# Nanobody substitutions against a HigA family antidote protein

The target is a bacterial addiction module antidote protein of the HigA family, the antitoxin of a toxin-antitoxin pair.

Target sequence: MKKLKPVSPGELLLEEFLKPMAISRYRLAKEIEVPAQRIGDIVAGKRGVSADTDLRLCRFFGLSNGYWLRAQAAHDSELAERALGAQLQRIRPWSARPAPLAPRPKNTSLLRLNRHD

Starting nanobody (VHH) sequence: EVQLVESGGGVVQPGGSLRLSCAASGFTFGLYRMEWVRQAPGKGPEWVSSIIYDTSRTLYADSVKGRFTISRDNSKNTLYLQMNSLRPEDTALYYCARGPALGNAPPKVDYPYSSQGTLVTVSS

Folding the sequences together gives this model.
């Protein structure tokens, strides 16, 4: 079963900004004073967005700073979650552990606290 | 896949209030402008309100200014429309739509990702 890919910052930039505004990658690069290859690599998914590039893009498009970094974080987190799968479930959340009676480890309620099984 | 599911419609007397909700999934909600659109019986769609991704700017159709309030909670992936001082002419099917990421794009009524709608009927 094939899942849809999460939207990358480059895909967001191309499809939601450049295409609708009829702005070329070359013109964008000139306007934000970066090498044109950087924009091309970001759009192609070969390069992430740095804080420097986020600030330049946000200034140009009138966005709150961090917009592109938040898009990247959402994309990267979703991909990592898919790749990790069941590995995440082996990690017990800190908040799910009982407060121990100090020091009484043999009363650990591990079976009772394994609600993510 | 983009999903938008609205709720909160119903029948209310003139002067009453309703709050509509729109639950979003299948996309990163906090990156997009969101829209409310309505369609009265026998009429074409009418844009109602927009809110940009970070809530800092809202827009309203003149017909609803001062009576309707758009809001969103990005932590819950939910868009809201508080409708006060309702009038019979507010009777319509209300639906939410995912707008562009650009905050300054002109409003429109035919965005590709929209909900099916919830009916609001204002009658005495």
């Amino acid at each position: 079963m094939k899942k849809l890919k999460p939207v990358s910052p480059g895909e967001l930039l191309l499809e939601e900004f450049l295409k609708p505004m009829a702005i070329s990658r070359y013109r964008l690069a000139k306007e934000i004073e970066v090498p044109a290859q950087r924009i091309g690599d970001i759009v192609a998914g070969k390069r992430g967005v740095s804080a420097d590039t986020d600030l330049r893009l946000c200034r140009f498009f009138g966005l709150s700073n961090g917009y592109w970094l938040r898009a990247q974080a959402a994309h990267d987190s979703e991909l990592a979650e898919r790749a990790l799968g069941a590995q995440l479930q082996r990690i017990r959340p800190w908040s799910a552990r009982p407060a121990p009676l100090a020091p009484r480890p043999k009363n650990t309620s591990l079976l009772r606290l394994n609600r993510h099984d | 896949e983009v999903q938008l599911v609205e709720s909160g419609g119903g029948v209310v007397q003139p002067g009453g209030s309703l709050r509509l909700s729109c639950a979003a999934s299948g996309f990163t909600f906090g990156l997009y402008r969101m829209e409310w659109v309505r369609q009265a019986p026998g009429k074409g769609p009418e844009w109602v309100s927009s809110i940009i991704y970070d809530t800092s700017r809202t827009l309203y159709a003149d017909s609803v200014k001062g009576r309707f309030t758009i809001s969103r909670d990005n932590s819950k992936n939910t868009l809201y429309l508080q409708m006060n001082s309702l009038r019979p002419e507010d009777t319509a099917l209300y639906y939410c739509a995912r707008g562009p990421a650009l905050g300054n794009a002109p409003p429109k009524v035919d965005y590709p990702y929209s909900s099916q709608g919830t009916l609001v009927t204002v009658s005495s």

The site on the target is mostly helical, taking in Glu16, Phe17, Met21, Tyr67, Ala71 and Ala74, with a loop supplying Gly62, Leu63 and Ser64. Residues are numbered sequentially along each chain, not by an antibody scheme. Nothing here is measured: the structures and all effects on binding come from a model.

## Step 1: L31I/P100N/A101G

L31I/P100N/A101G is predicted to diminish binding sharply relative to the start. In the starting binder, Leu31 lies against the target's Tyr67 and Ala71 and makes a backbone hydrogen bond to Tyr67. The binder's Pro100 grazes target Glu16, and its Ala101 rests on target Glu16 and Phe17.

The variant cannot be placed reliably. Replacing proline and adding glycine may loosen the third binding loop, CDR3, but the three effects cannot be separated.

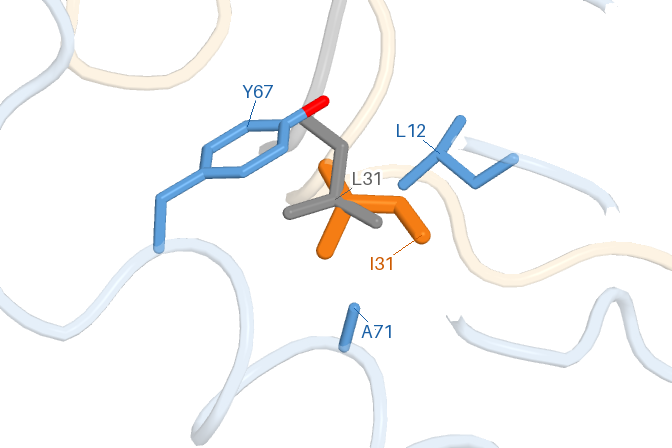
L31I beside target Leu12, Tyr67 and Ala71, with the old side chain gray, the new one orange and target residues blue. Throughout, dashed lines are the polar contacts of just the one model drawn; the text follows the consensus of the predictions, so the two can differ.

## Step 2: L102R/Y113F

L102R/Y113F comes out ahead of the start in the prediction. The binder's Arg102 covers target Phe17 and Met21 as leucine did, while position 113 makes no lasting contact in either form. Arginine's long aliphatic stem may serve this hydrophobic patch while its charged tip stays solvated, though the unchanged contacts do not explain the gain. Both substitutions are carried forward.

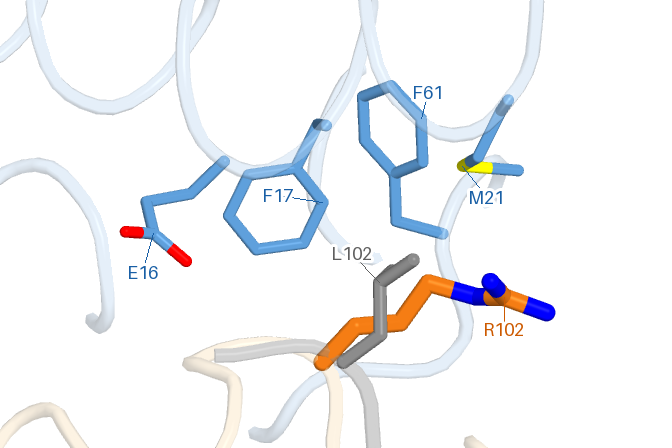
L102R with target Glu16, Phe17, Met21 and Phe61.

## Step 3: L31M/Y32R/Y53M

With L31M/Y32R/Y53M, the prediction falls far behind the best design so far. Besides Leu31, this replaces two binder tyrosines. Tyr32 leans on target Glu16, while Tyr53 fits against target Leu63, Ser64 and Tyr67 and hydrogen-bonds to Ser64's backbone and side chain. No dependable pose emerges. Methionine cannot reproduce the hydroxyl's bonding, a plausible cost, but any of the three could be responsible.

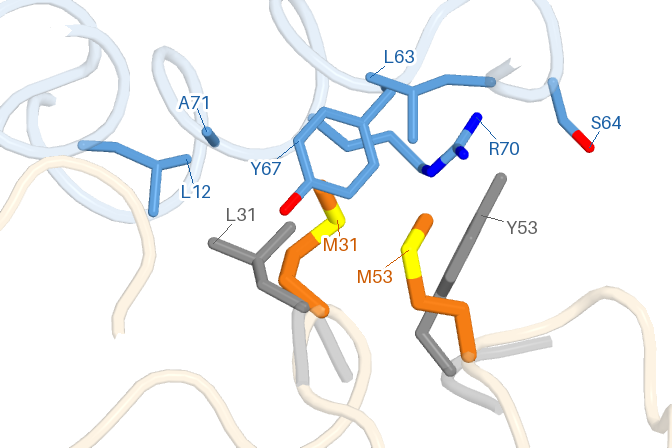
Y53M and L31M laid onto the earlier design's pose, near target Leu63, Ser64, Tyr67 and Ala71.

## Step 4: G103P

G103P is predicted to boost binding. The binder's glycine has no persistent partner, whereas Pro103 reaches target Leu63. The ring offers nonpolar surface and restricts the backbone, and either could account for the gain. Pro103 joins the best design so far.

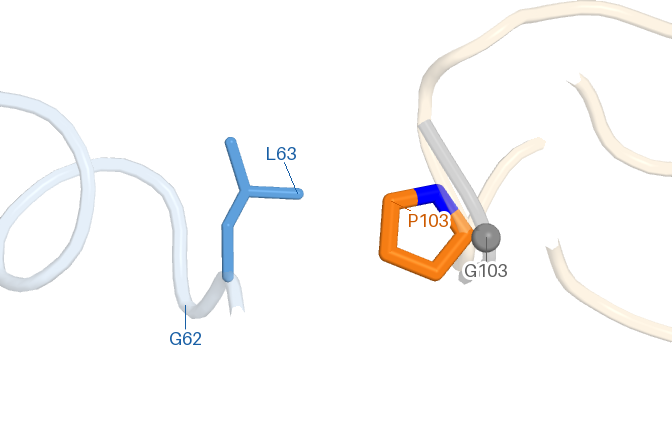
G103P next to target Gly62 and Leu63.

## Step 5: Y32M/Y53I/P103G

Y32M/Y53I/P103G comes out far behind in the prediction, and its placement is uncertain. It removes the binder rings that meet target Glu16 and the Ser64 region, along with the proline touching target Leu63. Undoing step 4 probably contributes, and losing both tyrosines may add to the cost.

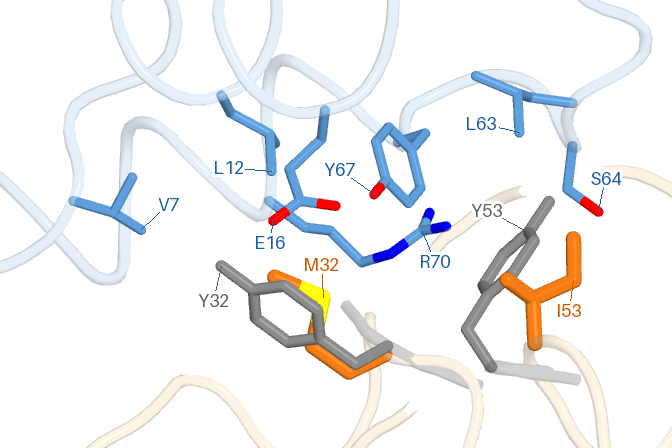
Y53I and Y32M laid onto the earlier design's pose, near target Glu16, Leu63, Ser64 and Tyr67.

## Step 6: L31R

L31R alone is predicted to diminish binding greatly. Where the binder's leucine nestles against target Tyr67 and Ala71, arginine leaves no trustworthy pose. This spot seems to need a compact nonpolar side chain, perhaps because a long, charged one cannot fit and stay solvated.

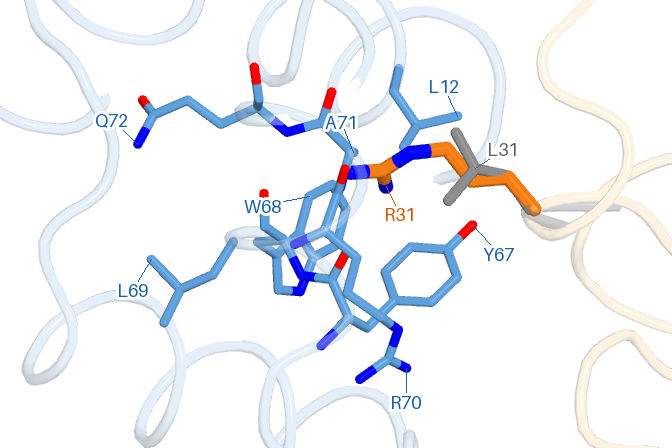
L31R laid onto the earlier design's pose, among target Leu12 and Tyr67 through Gln72.

## Step 7: Y53L

The prediction puts Y53L behind the best design so far. The binder's Leu53 still touches target Tyr67, but the packing against target Leu63 and Ser64 disappears, as do both hydrogen bonds to Ser64. Hydrophobicity alone appears insufficient: tyrosine's reach and hydroxyl let it engage both helix and loop.

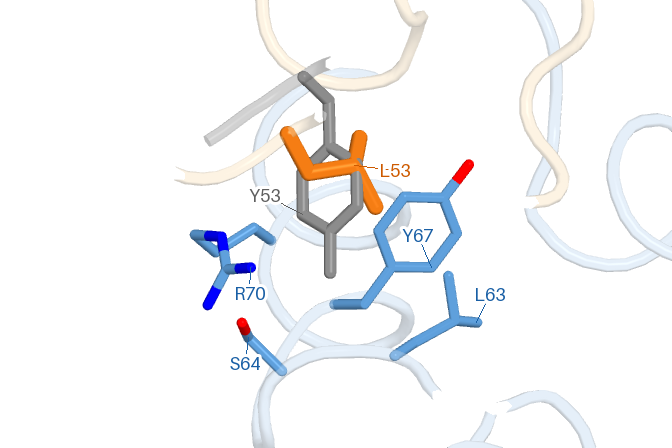
Y53L with target Leu63, Ser64, Tyr67 and Arg70.

## Step 8: I52L/P103R/F113Y

I52L/P103R/F113Y is predicted to boost binding. The binder's Arg103 trades proline's contact with target Leu63 for packing against target Gly62 and a hydrogen bond to its backbone. Arginine is a good donor for the accessible carbonyl of a loop glycine. Elsewhere, binder Arg98 gains a salt bridge with target Glu16.

Binder positions 52 and 113 have no stable contact before or after, so Arg103 is the likeliest contributor, although it is not tested alone. All three are kept, returning position 113 to its starting tyrosine.

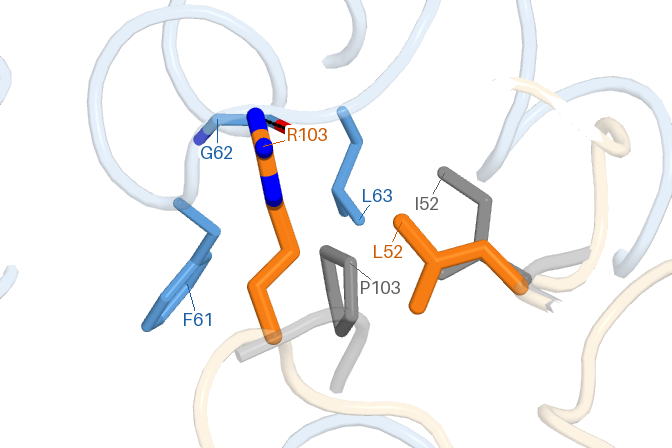
P103R and I52L, with target Phe61, Gly62 and Leu63.

## Step 9: F27Y/Y32L

F27Y/Y32L lands far behind in the prediction, without a reliable pose. The binder's Phe27 has no regular target contact, while its Tyr32 sits on target Glu16. Losing that ring could weaken the packing, or the added hydroxyl at 27 could disturb the first binding loop, CDR1.

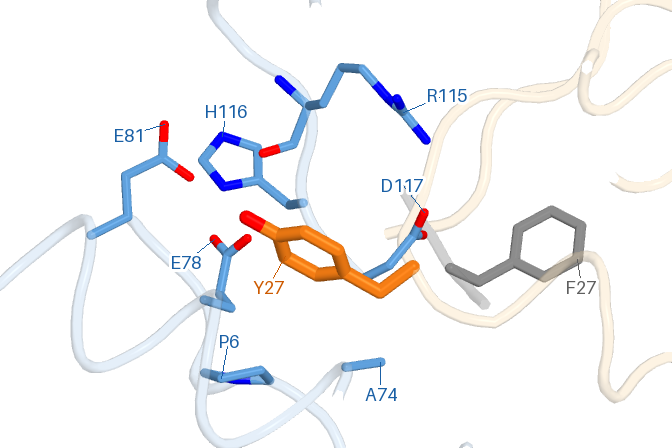
F27Y laid onto the earlier design's pose, near target Ala74, Glu78, Glu81 and Arg115.

## Step 10: T28L/Y32F/T58K

T28L/Y32F/T58K comes out about level in the prediction and is not kept. Binder Leu28 retains threonine's contact with target Ala74 and adds Ala71, and binder Phe32 retains target Glu16 and adds Leu12. The binder's position 58 stays out of steady contact, and its Ala101 loses a backbone hydrogen bond to target Glu16. Extra packing may offset that loss, and the hydroxyl at 32 looks dispensable in this combination.

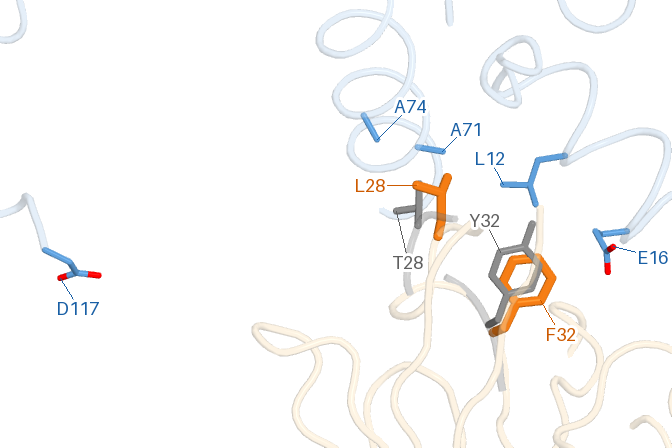
Y32F and T28L with target Leu12, Glu16, Ala71 and Ala74.

## Step 11: T55G/A105G

T55G/A105G is predicted to diminish binding by a wide margin. Neither binder position holds a target contact before or after, yet binder Arg98 loses its salt bridge to target Glu16 and binder Tyr32 picks up target Leu12. The effect appears indirect, possibly because the glycines make the loops more flexible.

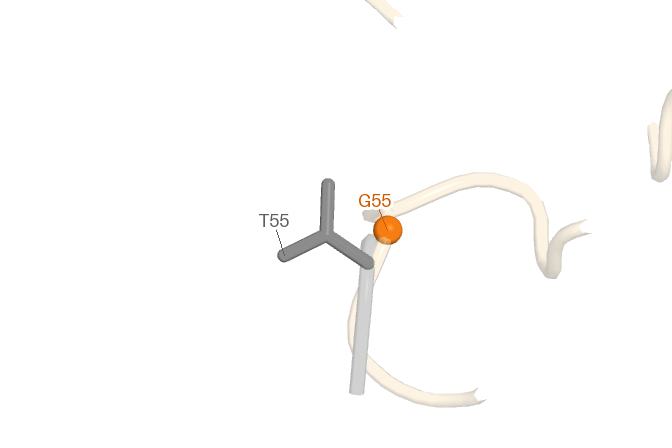
T55G, with no target residue close enough to be drawn.

## Step 12: D54A

D54A comes out far behind in the prediction. The binder's Asp54 hydrogen-bonds to target Ser64, which alanine's methyl group cannot do, and the variant has no well-defined placement. This small polar contact appears to be an important anchor, though aspartate may also shape its own loop.

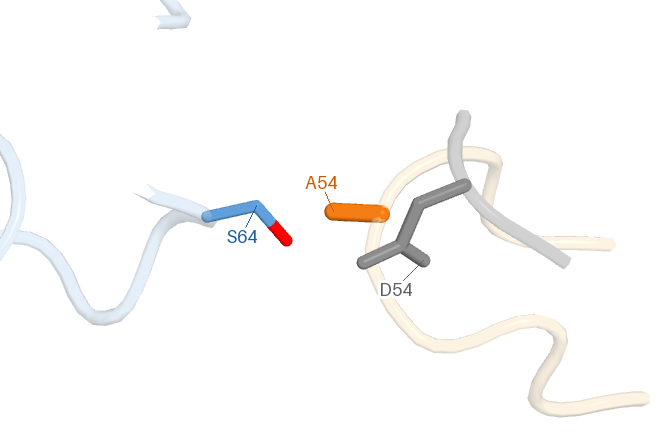
D54A laid onto the earlier design's pose, beside target Ser64.

## Step 13: F27G

F27G is predicted to diminish binding steeply. The binder's Gly27 just brushes target Ala74, where phenylalanine has no consistent contact. As in step 11, binder Arg98 parts from target Glu16 while binder Tyr32 gains target Leu12. Phe27 probably supports CDR1 from within the nanobody, a role glycine cannot fill.

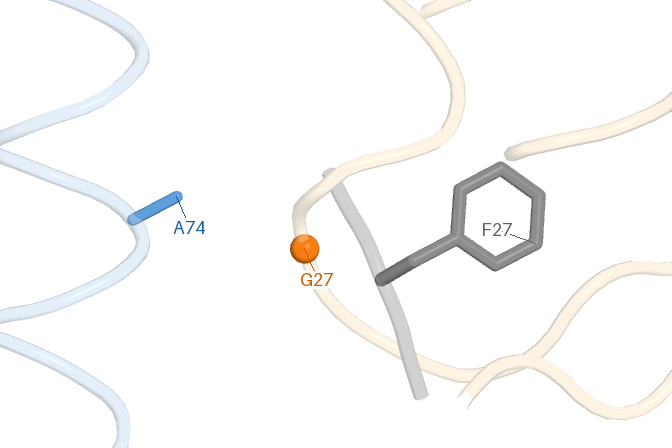
F27G near target Ala74, with the old binder laid onto the new pose.

## Step 14: F27Q

F27Q comes out behind in the prediction. Unlike phenylalanine, the binder's Gln27 rests against target Ala74, and binder Tyr32 again reaches target Leu12, but the salt bridge from binder Arg98 to target Glu16 is lost. Glutamine may replace some of the ring's bulk, which would fit a smaller setback than with glycine.

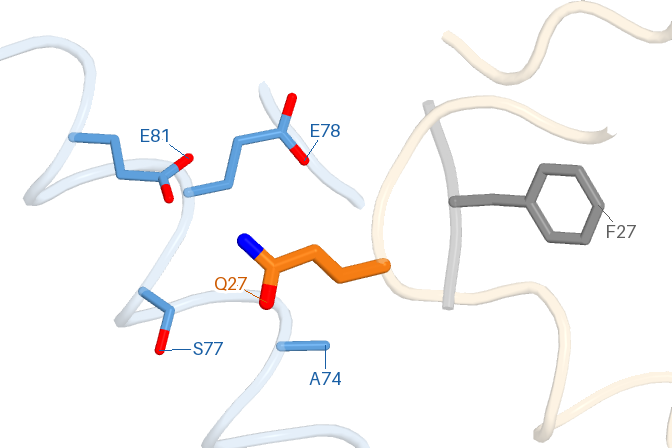
F27Q near target Ala74, Ser77, Glu78 and Glu81, with the old binder laid onto the new pose.

## Step 15: F27K

The prediction places F27K far behind the best design so far. Binder Lys27 gains packing against target Ala74, Ser77 and Glu78 and a salt bridge with Glu81. However, the pose shifts, with binder Tyr32 meeting target Leu12 and binder Arg98 losing target Glu16. The new contacts apparently cannot repay the loss of the arrangement that phenylalanine supports.

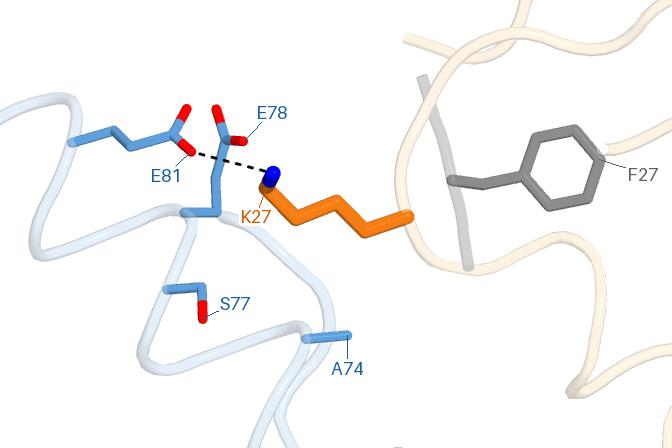
F27K near target Ala74, Ser77, Glu78 and Glu81, with the old binder laid onto the new pose.

## The final design: I52L/L102R/G103R

The design from step 8 is the best overall. It comes out far ahead of the start in the prediction, with a confidently modelled interface.

Final sequence: EVQLVESGGGVVQPGGSLRLSCAASGFTFGLYRMEWVRQAPGKGPEWVSSILYDTSRTLYADSVKGRFTISRDNSKNTLYLQMNSLRPEDTALYYCARGPARRNAPPKVDYPYSSQGTLVTVSS

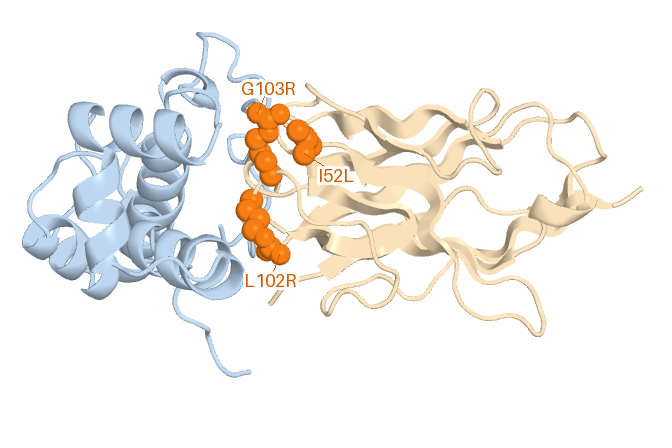
The whole final complex, with the target pale blue, the binder pale orange and side chains that differ from the start as orange spheres.

## What this target wants from a binder

The predictions favor a compact hydrophobic residue, leucine, at binder position 31 against target Tyr67 and Ala71. They also favor the binder's Tyr53 and Asp54 as hydrogen-bond partners for target Ser64. Single substitutions support all three choices. An aromatic ring at binder position 32 seems preferred beside target Glu16, although that evidence comes only from combined substitutions.

In the binder's CDR3, the favored arrangement has Arg98 pairing with target Glu16 and a small Ala101 against target Glu16 and Phe17. Binder Arg102 lies across target Phe17, Pro20 and Met21, and binder Arg103 bonds to the backbone of target Gly62.

On the binder, the predictions argue against arginine at 31, removing the polar groups at 53 or 54, and placing glycines at 55 and 105 together. They also favor leaving Phe27 alone: it makes no steady target contact, yet even replacements that add contacts are predicted to diminish binding.